# Reading a minibinder's interface with a CYTH domain

The starting design is a 66-residue minibinder that lays two helices across the strands and loops of its target, a CYTH domain-containing protein from teleost fish. All structures and binding outcomes here come from computation rather than measurement.

Target sequence: MPSNVEIKARVSNATRLAERASQLSQSEGTVIRQQDTFFNCSTGRLKLRNLMDGSGQLIFYERPDCDGPKVSNYSLSTTQDPEGLRTVLADSLGVKGEVRKERRLFLVGQTRVHLDSVEGLGHYMELEVVLREDQRPEEGEAIARSLMKELGVGNDSLVTGAYVDLLLEGQG

Starting design: QSSRSARAEYLFERAIDLAPMLYSSGKLSLEEYRERFREAQKAYQEQDIEALEELLKELMEIMAEQ

This is the structural model for those sequences.
């Protein structure tokens, strides 16, 4: 897994952010839909993603607190019966939460810009600055902050945590 | 009907996951990464399964070099 510098922020004006991202990327962006069920898992994050063809992907990845260079630690398996698998895992492990979102993807330089419409939360954006092996995290932070300025995203909009965690906080 | 659309989305996401890894490791230049990203977007917009499959194969071959 490449080393990324990432930020997540709440977005009050999704249309304006999309316009700016389109201009900066010279692209209208690409819309995908993601529908994930997260299960309780003691060793990391375990989620089942519904795919548009009616199949699903069960995805495991380690918790974000890993040290050192970022190596991909994900495992996935496809199922043709996501409803049945969801039931088995829900009954055995319990459901932590569900995340449904529409994501519009852009690429600006080396940075992926995501504009998300997250069901139950509203609009968010993410930046993922993909670092070359010879780039320091500080360079990635500078790239991210410069792009935040170009996109009109202020520091007071920044949030932490995954969408599933934010949804759980809202229910509390 | 829509098994092609889901196939295209799956292939697109796989390409979008792999290309930045190749850039990060130096196997793609920034401009090559940007070109592969644009290629993936175009193929997905057109629902061109064959183009997406070929793109993913190429990225996997580049990953395997060395």
């Amino acid at each position: 897994m490449p080393s990324n510098v990432e930020i997540k922020a709440r977005v009050s004006n999704a249309t304006r952010l999309a316009e700016r991202a389109s201009q900066l990327s010279q692209s209208e962006g690409t819309v995908i839909r993601q529908q994930d069920t997260f299960f309780n898992c003691s060793t990391g994050r375990l989620k089942l993603r519904n795919l548009m063809d009616g199949s699903g992907q069960l995805i495991f990845y380690e918790r974000p607190d890993c040290d050192g260079p970022k190596v991909s630690n994900y495992s996935l398996s496809t199922t043709q019966d996501p409803e049945g698998l969801r039931t088995v895992l829900a009954d055995s492990l319990g459901v932590k939460g569900e995340v449904r979102k529409e994501r519009r993807l852009f690429l600006v330089g080396q940075t992926r810009v995501h504009l998300d419409s997250v069901e139950g939360l509203g609009h968010y954006m993410e930046l993922e600055v993909v670092l070359r092996e010879d780039q320091r995290p500080e360079e990635g932070e500078a790239i991210a902050r410069s792009l935040m300025k170009e996109l009109g995203v202020g520091n007071d909009s920044l949030v932490t945590g995954a969408y599933v965690d934010l949804l759980l906080e809202g229910q509390g | 009907q829509s098994s092609r659309s889901a196939r295209a989305e799956y292939l697109f996401e796989r390409a979008i996951d792999l290309a930045p890894m190749l850039y990060s490791s130096g196997k793609l230049s920034l401009e090559e990464y940007r070109e592969r990203f644009r290629e993936a977007q175009k193929a997905y917009q057109e629902q061109d399964i064959e183009a997406l499959e070929e793109l993913l194969k190429e990225l996997m071959e580049i990953m395997a070099e060395q």

Along the binder's first helix, Glu9, Phe12 and Glu13 gather around target Ile32, Ile16 meets target Arg112, and Pro20 and Tyr23 cover target Val130. From the second helix, Tyr33, Arg34 and Phe37 rest on target Leu107, while Gln41 and Tyr44 reach target Thr30.

Each round makes replacements in the template, the best binder so far, and is judged against it.

## Round 1: Y44L

What happens when Tyr44, on the second helix, becomes leucine?

Prediction: The modelled interface deteriorates sharply. The tyrosine lies against target Thr30 and Ile32, and with leucine the binder cannot be placed reliably. A shorter, branched side chain may cover this strand less well than a broad ring.

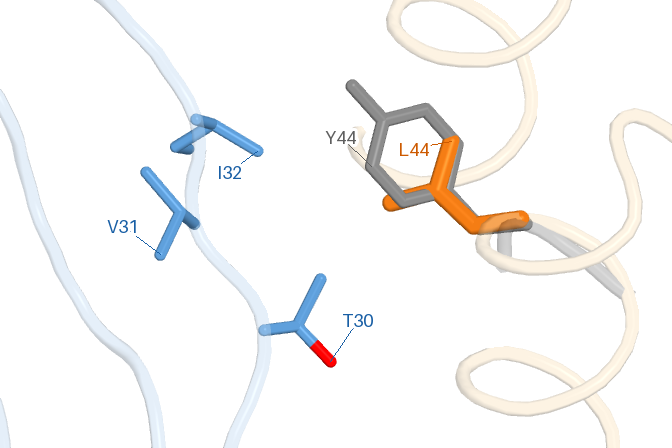
Y44L overlaid on the template's pose, with the old side chain gray, the new one orange, and target Thr30, Val31 and Ile32 blue. The close-ups each come from a single predicted structure, whose polar contacts are dashed; only those that persist from model to model count as bonds in the text.

## Round 2: F37W

How does a larger ring fare in place of the binder's Phe37?

Prediction: The modelled interface deteriorates. Tryptophan keeps the contacts with target Phe106, Leu107 and Arg112 and adds Leu105. However, binder Glu13 loses its salt bridge to target Arg49, and binder Tyr44 leaves target Ile32. The extra bulk may disturb the fit elsewhere.

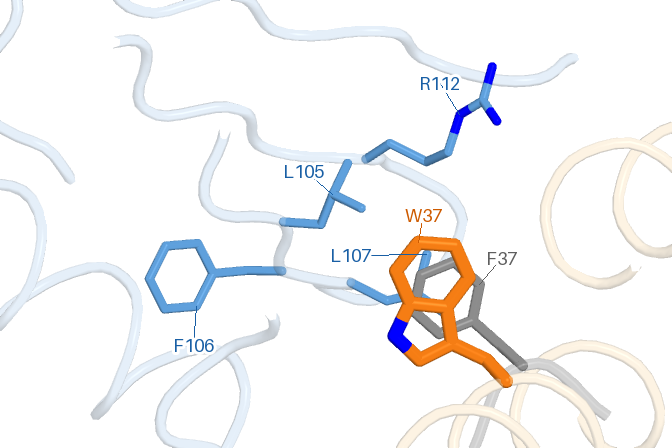
F37W beside target Leu105, Phe106, Leu107 and Arg112.

## Round 3: Y33K

What if lysine takes over from Tyr33 on the second helix?

Prediction: There is a large deterioration in the modelled interface. Tyrosine packs against target Leu107, whereas the lysine variant has no dependable pose. A flexible, charged side chain is probably a poor cover for that nonpolar residue.

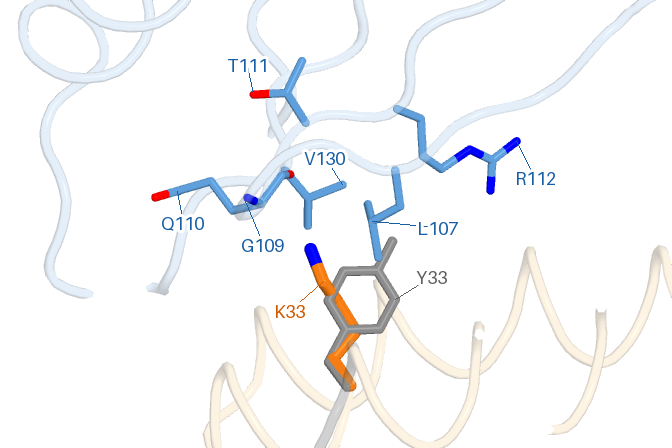
Y33K overlaid on the template's pose near target Leu107, Gln110 and Arg112.

## Round 4: D17F/S24R

What follows when the first helix trades Asp17 for phenylalanine and Ser24 for arginine?

Prediction: The modelled interface deteriorates severely. In the template, Asp17 only grazes target Arg112, while Ser24 hydrogen-bonds to the target backbone at Leu131 and Glu133. The variant's placement is uncertain, and this round cannot separate the two replacements.

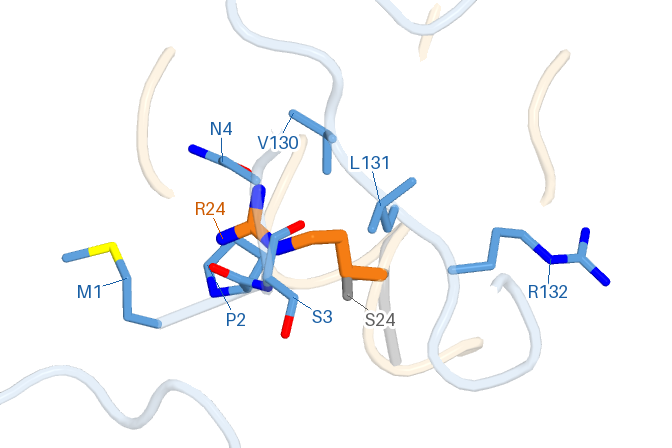
S24R overlaid on the template's pose near target Pro2, Asn4, Leu131 and Arg132.

## Round 5: Y10N

How does the binder respond when Tyr10, early in its first helix, becomes a small, polar asparagine?

Prediction: The modelled interface deteriorates greatly. The ring leans on target Gln57, and without it no convincing pose emerges. This template may depend on that packing, though the result says little about what asparagine itself could do.

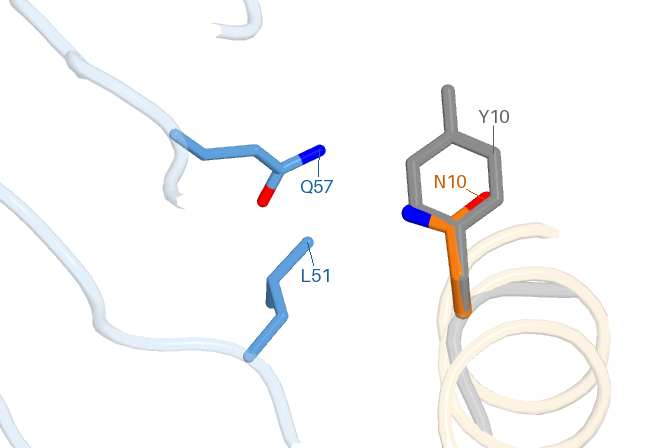
Y10N overlaid on the template's pose beside target Leu51 and Gln57.

## Round 6: S24R

What does arginine at binder position 24 do by itself?

Prediction: It makes the modelled interface deteriorate sharply. Arginine touches target Pro2 and Arg132, hydrogen-bonds to target Asn4 and keeps the backbone link to target Glu133. Serine's bond to target Leu131 disappears, as does the salt bridge between binder Glu13 and target Arg49. A small side chain seems better suited to sitting against this loop.

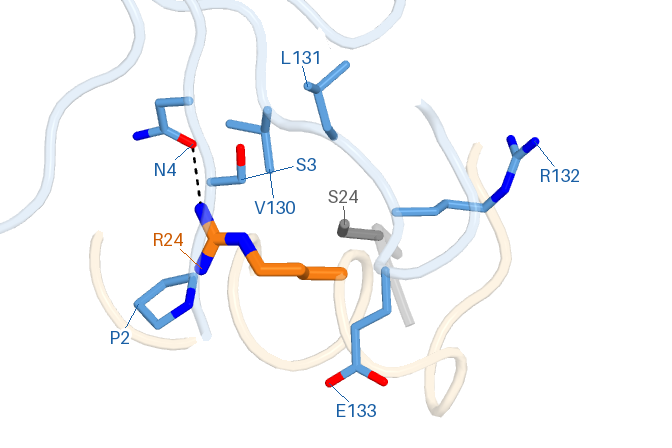
S24R among target Pro2, Asn4, Leu131, Arg132 and Glu133.

## Round 7: R14Q

What is the effect of exchanging Arg14, on the first helix, for neutral glutamine?

Prediction: The modelled interface deteriorates steeply. Arginine only brushes target Gln57, yet the variant has no trustworthy pose. The contacts do not explain the result.

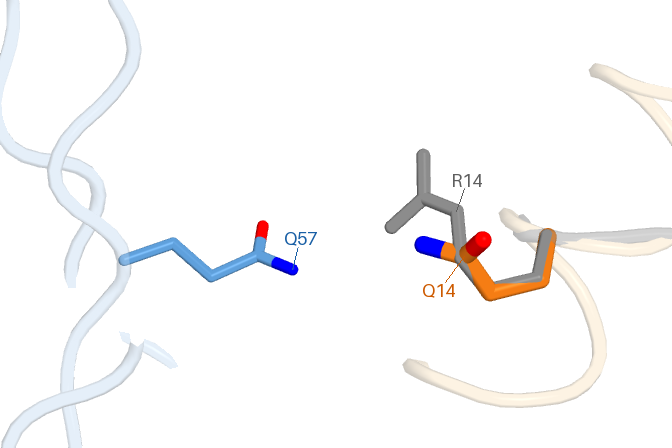
R14Q overlaid on the template's pose near target Gln57.

## Round 8: S2L/Q41S

What if Ser2, in the binder's opening loop, becomes leucine while its Gln41 shortens to serine?

Prediction: The modelled interface deteriorates badly. Position 2 loses a faint contact with target Asp53. Ser41 retains the hydrogen bond to target Thr30 and adds one to the backbone of target Gly29, but the binder shifts, taking its Glu9 and Glu13 off target Ile32. That lost packing may matter, and either replacement could be responsible.

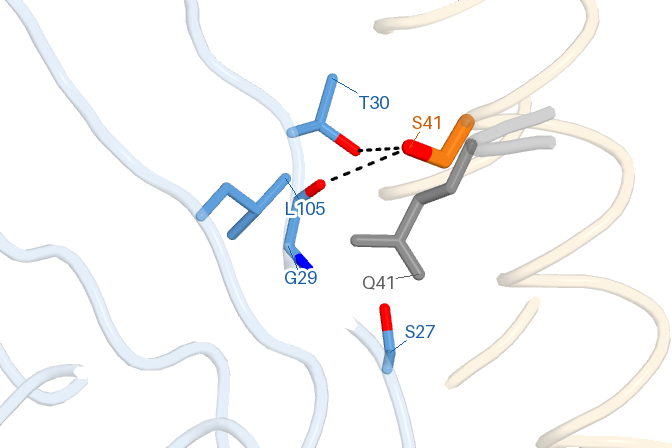
Q41S with target Ser27, Gly29, Thr30 and Leu105.

## Round 9: S3N/I16E

How does the first helix fare with asparagine for Ser3 and glutamate for Ile16?

Prediction: A severe deterioration of the modelled interface follows, leaving no reliable pose. Ser3 hardly reaches target Asp53, whereas Ile16 packs against target Arg112 and bonds to it through the backbone. Putting a charge in place of that nonpolar packing is a plausible cause, although I16E is not tested alone.

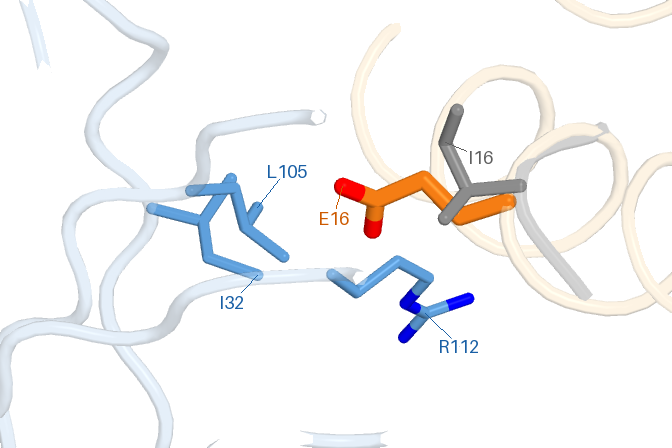
I16E overlaid on the template's pose near target Ile32, Leu105 and Arg112.

## Round 10: S24R/S25K

What happens when arginine at binder position 24 gets a lysine as its neighbor?

Prediction: The modelled interface deteriorates. Arg24 bonds to target Asn4 and lies against target Leu131 and Arg132, but again lacks serine's hydrogen bond to Leu131. Position 25 only skims target Glu133 before and after, and binder Glu13 comes away from target Ile32.

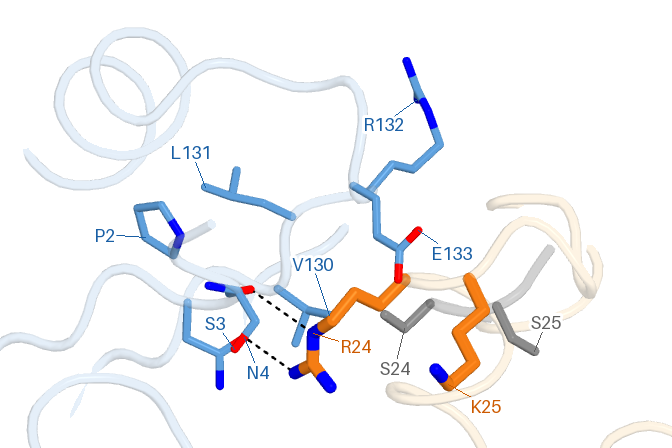
S24R/S25K near target Asn4, Leu131, Arg132 and Glu133.

## Round 11: R34L

Binder Arg34 rests on target Leu107, so what does a leucine do in its place?

Prediction: The modelled interface deteriorates greatly. Leucine keeps that contact and adds target Gln110, but the binder moves: its Pro20 leaves target Val130, and its Tyr23 leaves target Arg132. A sensible local pairing appears to come at the expense of the wider fit.

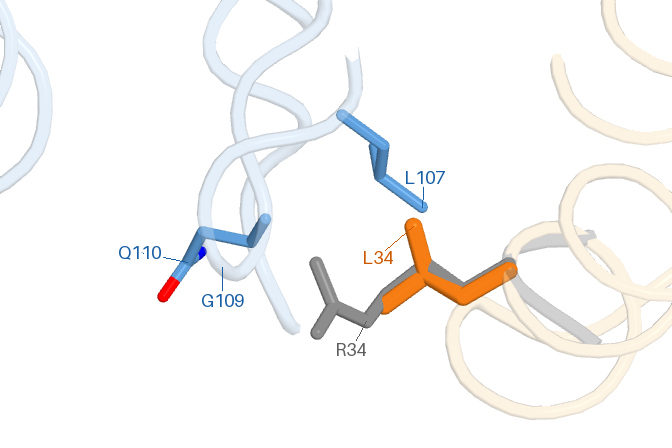
R34L with target Leu107, Gly109 and Gln110, the template overlaid on the variant's pose.

## Round 12: E9Q/Q41E

What if the binder loses a negative charge at position 9 and gains one at position 41?

Prediction: The modelled interface improves, and this variant becomes the template. Gln9, like the glutamate before it, touches target Ile32 and bonds to the backbone of target Arg33. Glu41 keeps the hydrogen bond to target Thr30 and now packs against it too.

New hydrogen bonds also join binder Glu13 to target Gln34, and binder Arg34 to the backbone of target Gly109. Both replacements preserve side-chain shape, which may let the helices settle without disruption, but neither can be credited alone.

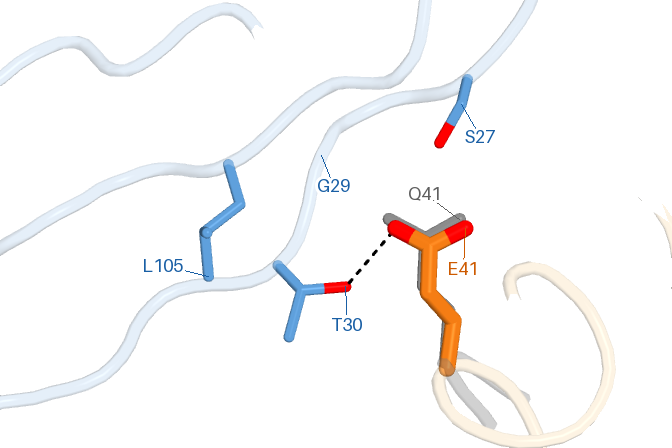
Q41E beside target Ser27, Gly29, Thr30 and Leu105.

## Round 13: R14Q

How does glutamine at binder position 14 behave in the new template?

Prediction: The modelled interface holds about steady. Arg14 has no lasting target contact here, and Gln14 gains a hydrogen bond to target Gln57 without clear benefit, so the template stays. The contrast with round 7 shows how much a replacement's effect can depend on the rest of the sequence.

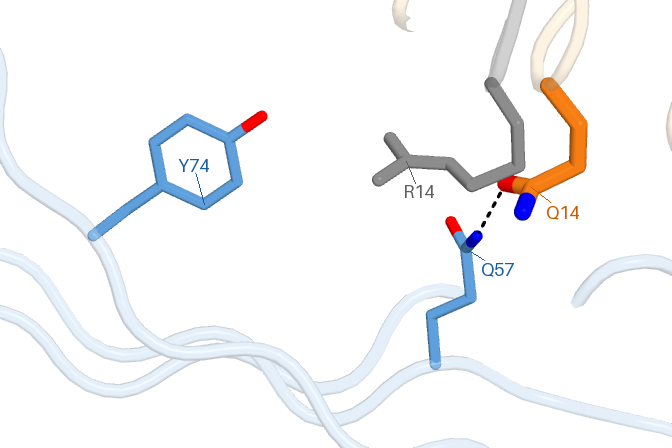
R14Q with target Gln57 and Tyr74.

## Round 14: R14E/L28F

What about reversing the charge at binder position 14 while Leu28, in the loop between the helices, becomes phenylalanine?

Prediction: Little changes in the modelled interface, and neither replacement is kept. Glu14 makes a hydrogen bond to target Gln57 that arginine lacks, while position 28 has no consistent target contact with either side chain. Both sites appear peripheral in this template.

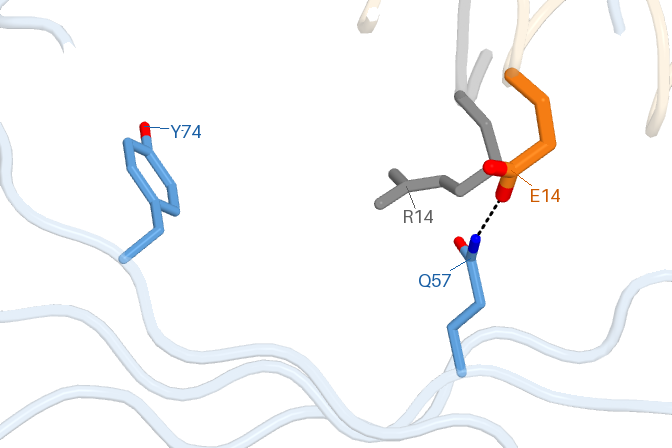
R14E with target Gln57 and Tyr74.

## Round 15: Q1M

What does methionine do in place of the binder's first residue, glutamine?

Prediction: The modelled interface is essentially unchanged, and the template stands. A glancing contact with target Met52 gives way to one with target Arg33, and binder Ala6 loses touch with target Asp53. The chain's tip probably contributes little.

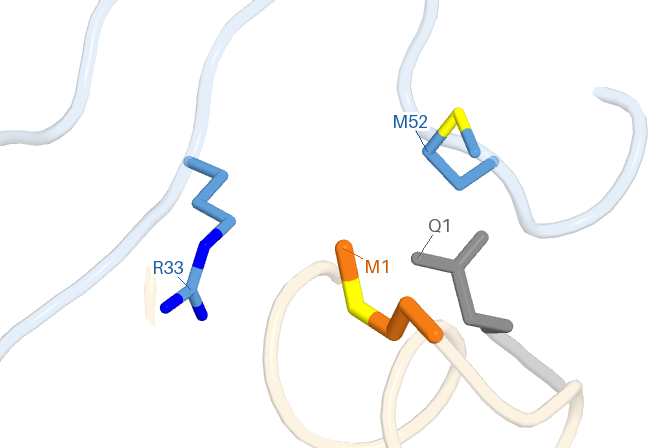
Q1M near target Arg33 and Met52.

## Round 16: Y10F/Y33T

What happens when binder Tyr10 loses its hydroxyl and binder Tyr33 becomes threonine?

Prediction: The modelled interface deteriorates. Either ring at position 10 only grazes target Gln57. Thr33 scarcely reaches target Leu107, which tyrosine covers, and binder Tyr23 parts from target Val130. Together with round 3, this suggests a need for the ring at 33, though the paired replacement leaves room for doubt.

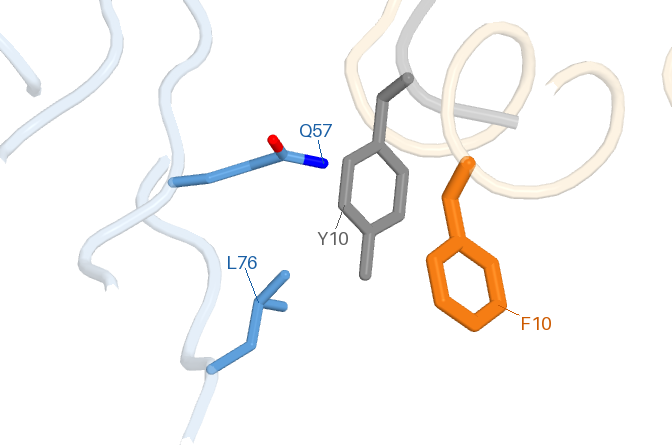
Y10F beside target Gln57 and Leu76.

## Round 17: Y10N

How does asparagine at binder position 10 fare with E9Q/Q41E in place?

Prediction: This time the modelled interface improves, and Y10N joins the template. Tyrosine's contact with target Gln57 is by now marginal. Asparagine instead nestles against target Leu51, hydrogen-bonding to its backbone and to target Asp53. Elsewhere, binder Phe37 gains target Leu105, while binder Tyr44 loses target Ile32.

A short amide seems well matched to the polar groups of this loop. Given round 5, its benefit evidently depends on the earlier pair of replacements.

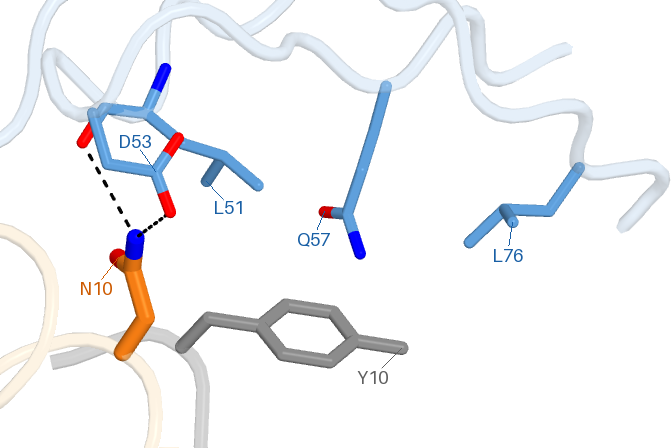
Y10N among target Leu51, Asp53, Gln57 and Leu76.

## Round 18: E13R/Y44F

What follows when binder Glu13 becomes arginine and binder Tyr44 becomes phenylalanine?

Prediction: The modelled interface deteriorates. Position 13 gives up its packing on target Ile32 and its bond to target Gln34, and now holds a positive charge near target Arg49. Phe44 keeps target Thr30 and picks up Ile32, so repulsion at 13 is the likelier cause, though it is not isolated.

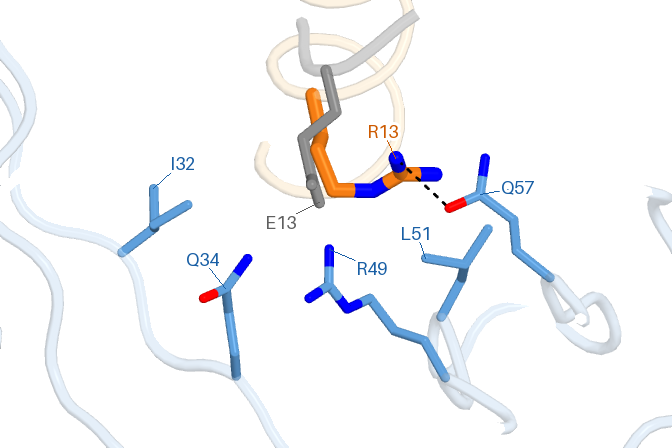
E13R near target Ile32, Gln34 and Arg49.

## Round 19: Y23F

What is the effect of removing the hydroxyl from Tyr23 on the first helix?

Prediction: The modelled interface stays much the same, and the template keeps tyrosine. Phenylalanine still lies against target Gln110, Val130 and Arg132, although a backbone hydrogen bond to Arg132 is lost. The ring appears to do most of the work.

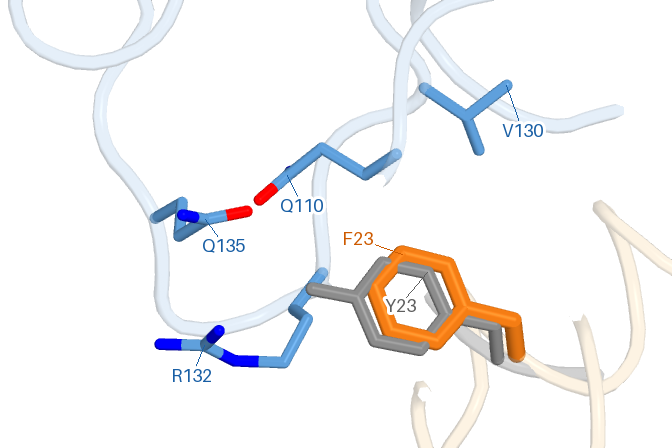
Y23F with target Gln110, Val130, Arg132 and Gln135.

## The resulting design

The best design is that of round 17, carrying E9Q/Y10N/Q41E. Its modelled interface is greatly improved over the start and is predicted with confidence.

Final sequence: QSSRSARAQNLFERAIDLAPMLYSSGKLSLEEYRERFREAEKAYQEQDIEALEELLKELMEIMAEQ

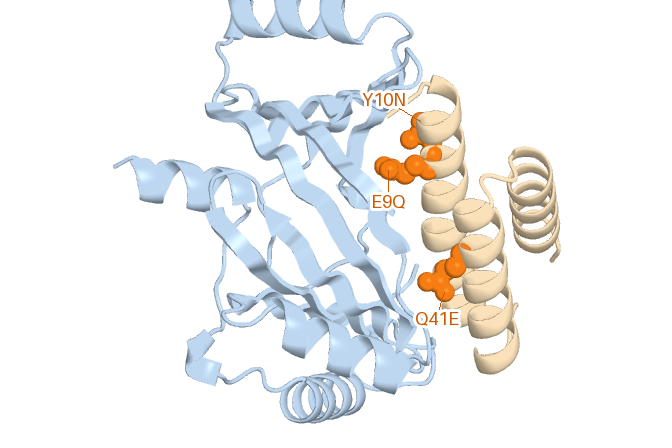
The whole complex, with the target pale blue, the binder pale orange and the E9Q/Y10N/Q41E side chains as orange spheres.

## What this target wants

The predictions favor broad, mostly nonpolar cover for the target's strands. Binder Phe12, Ile16, Tyr33, Phe37 and Tyr44 supply it over target Thr30, Ile32, Leu105 and Leu107. Near target Val130, either tyrosine or phenylalanine serves at binder position 23.

Around that packing, they favor polar side chains of the appropriate length: a small serine at 24 for the backbone of target Leu131, glutamate at 13 near target Gln34 and Arg49, and arginine at 34 lying across target Leu107. Binder Gln9 and Glu41 are favored as a pair, and with them present, Asn10 suits the target loop from Leu51 to Asp53.

The predictions disfavor extra bulk at binder positions 24 and 37, leucine at 34, and loss of the ring at 33 or 44. Paired replacements also caution against a negative charge at 16 or a positive one at 13. Above all, they favor preserving the fit along both helices over adding a local contact that unsettles it.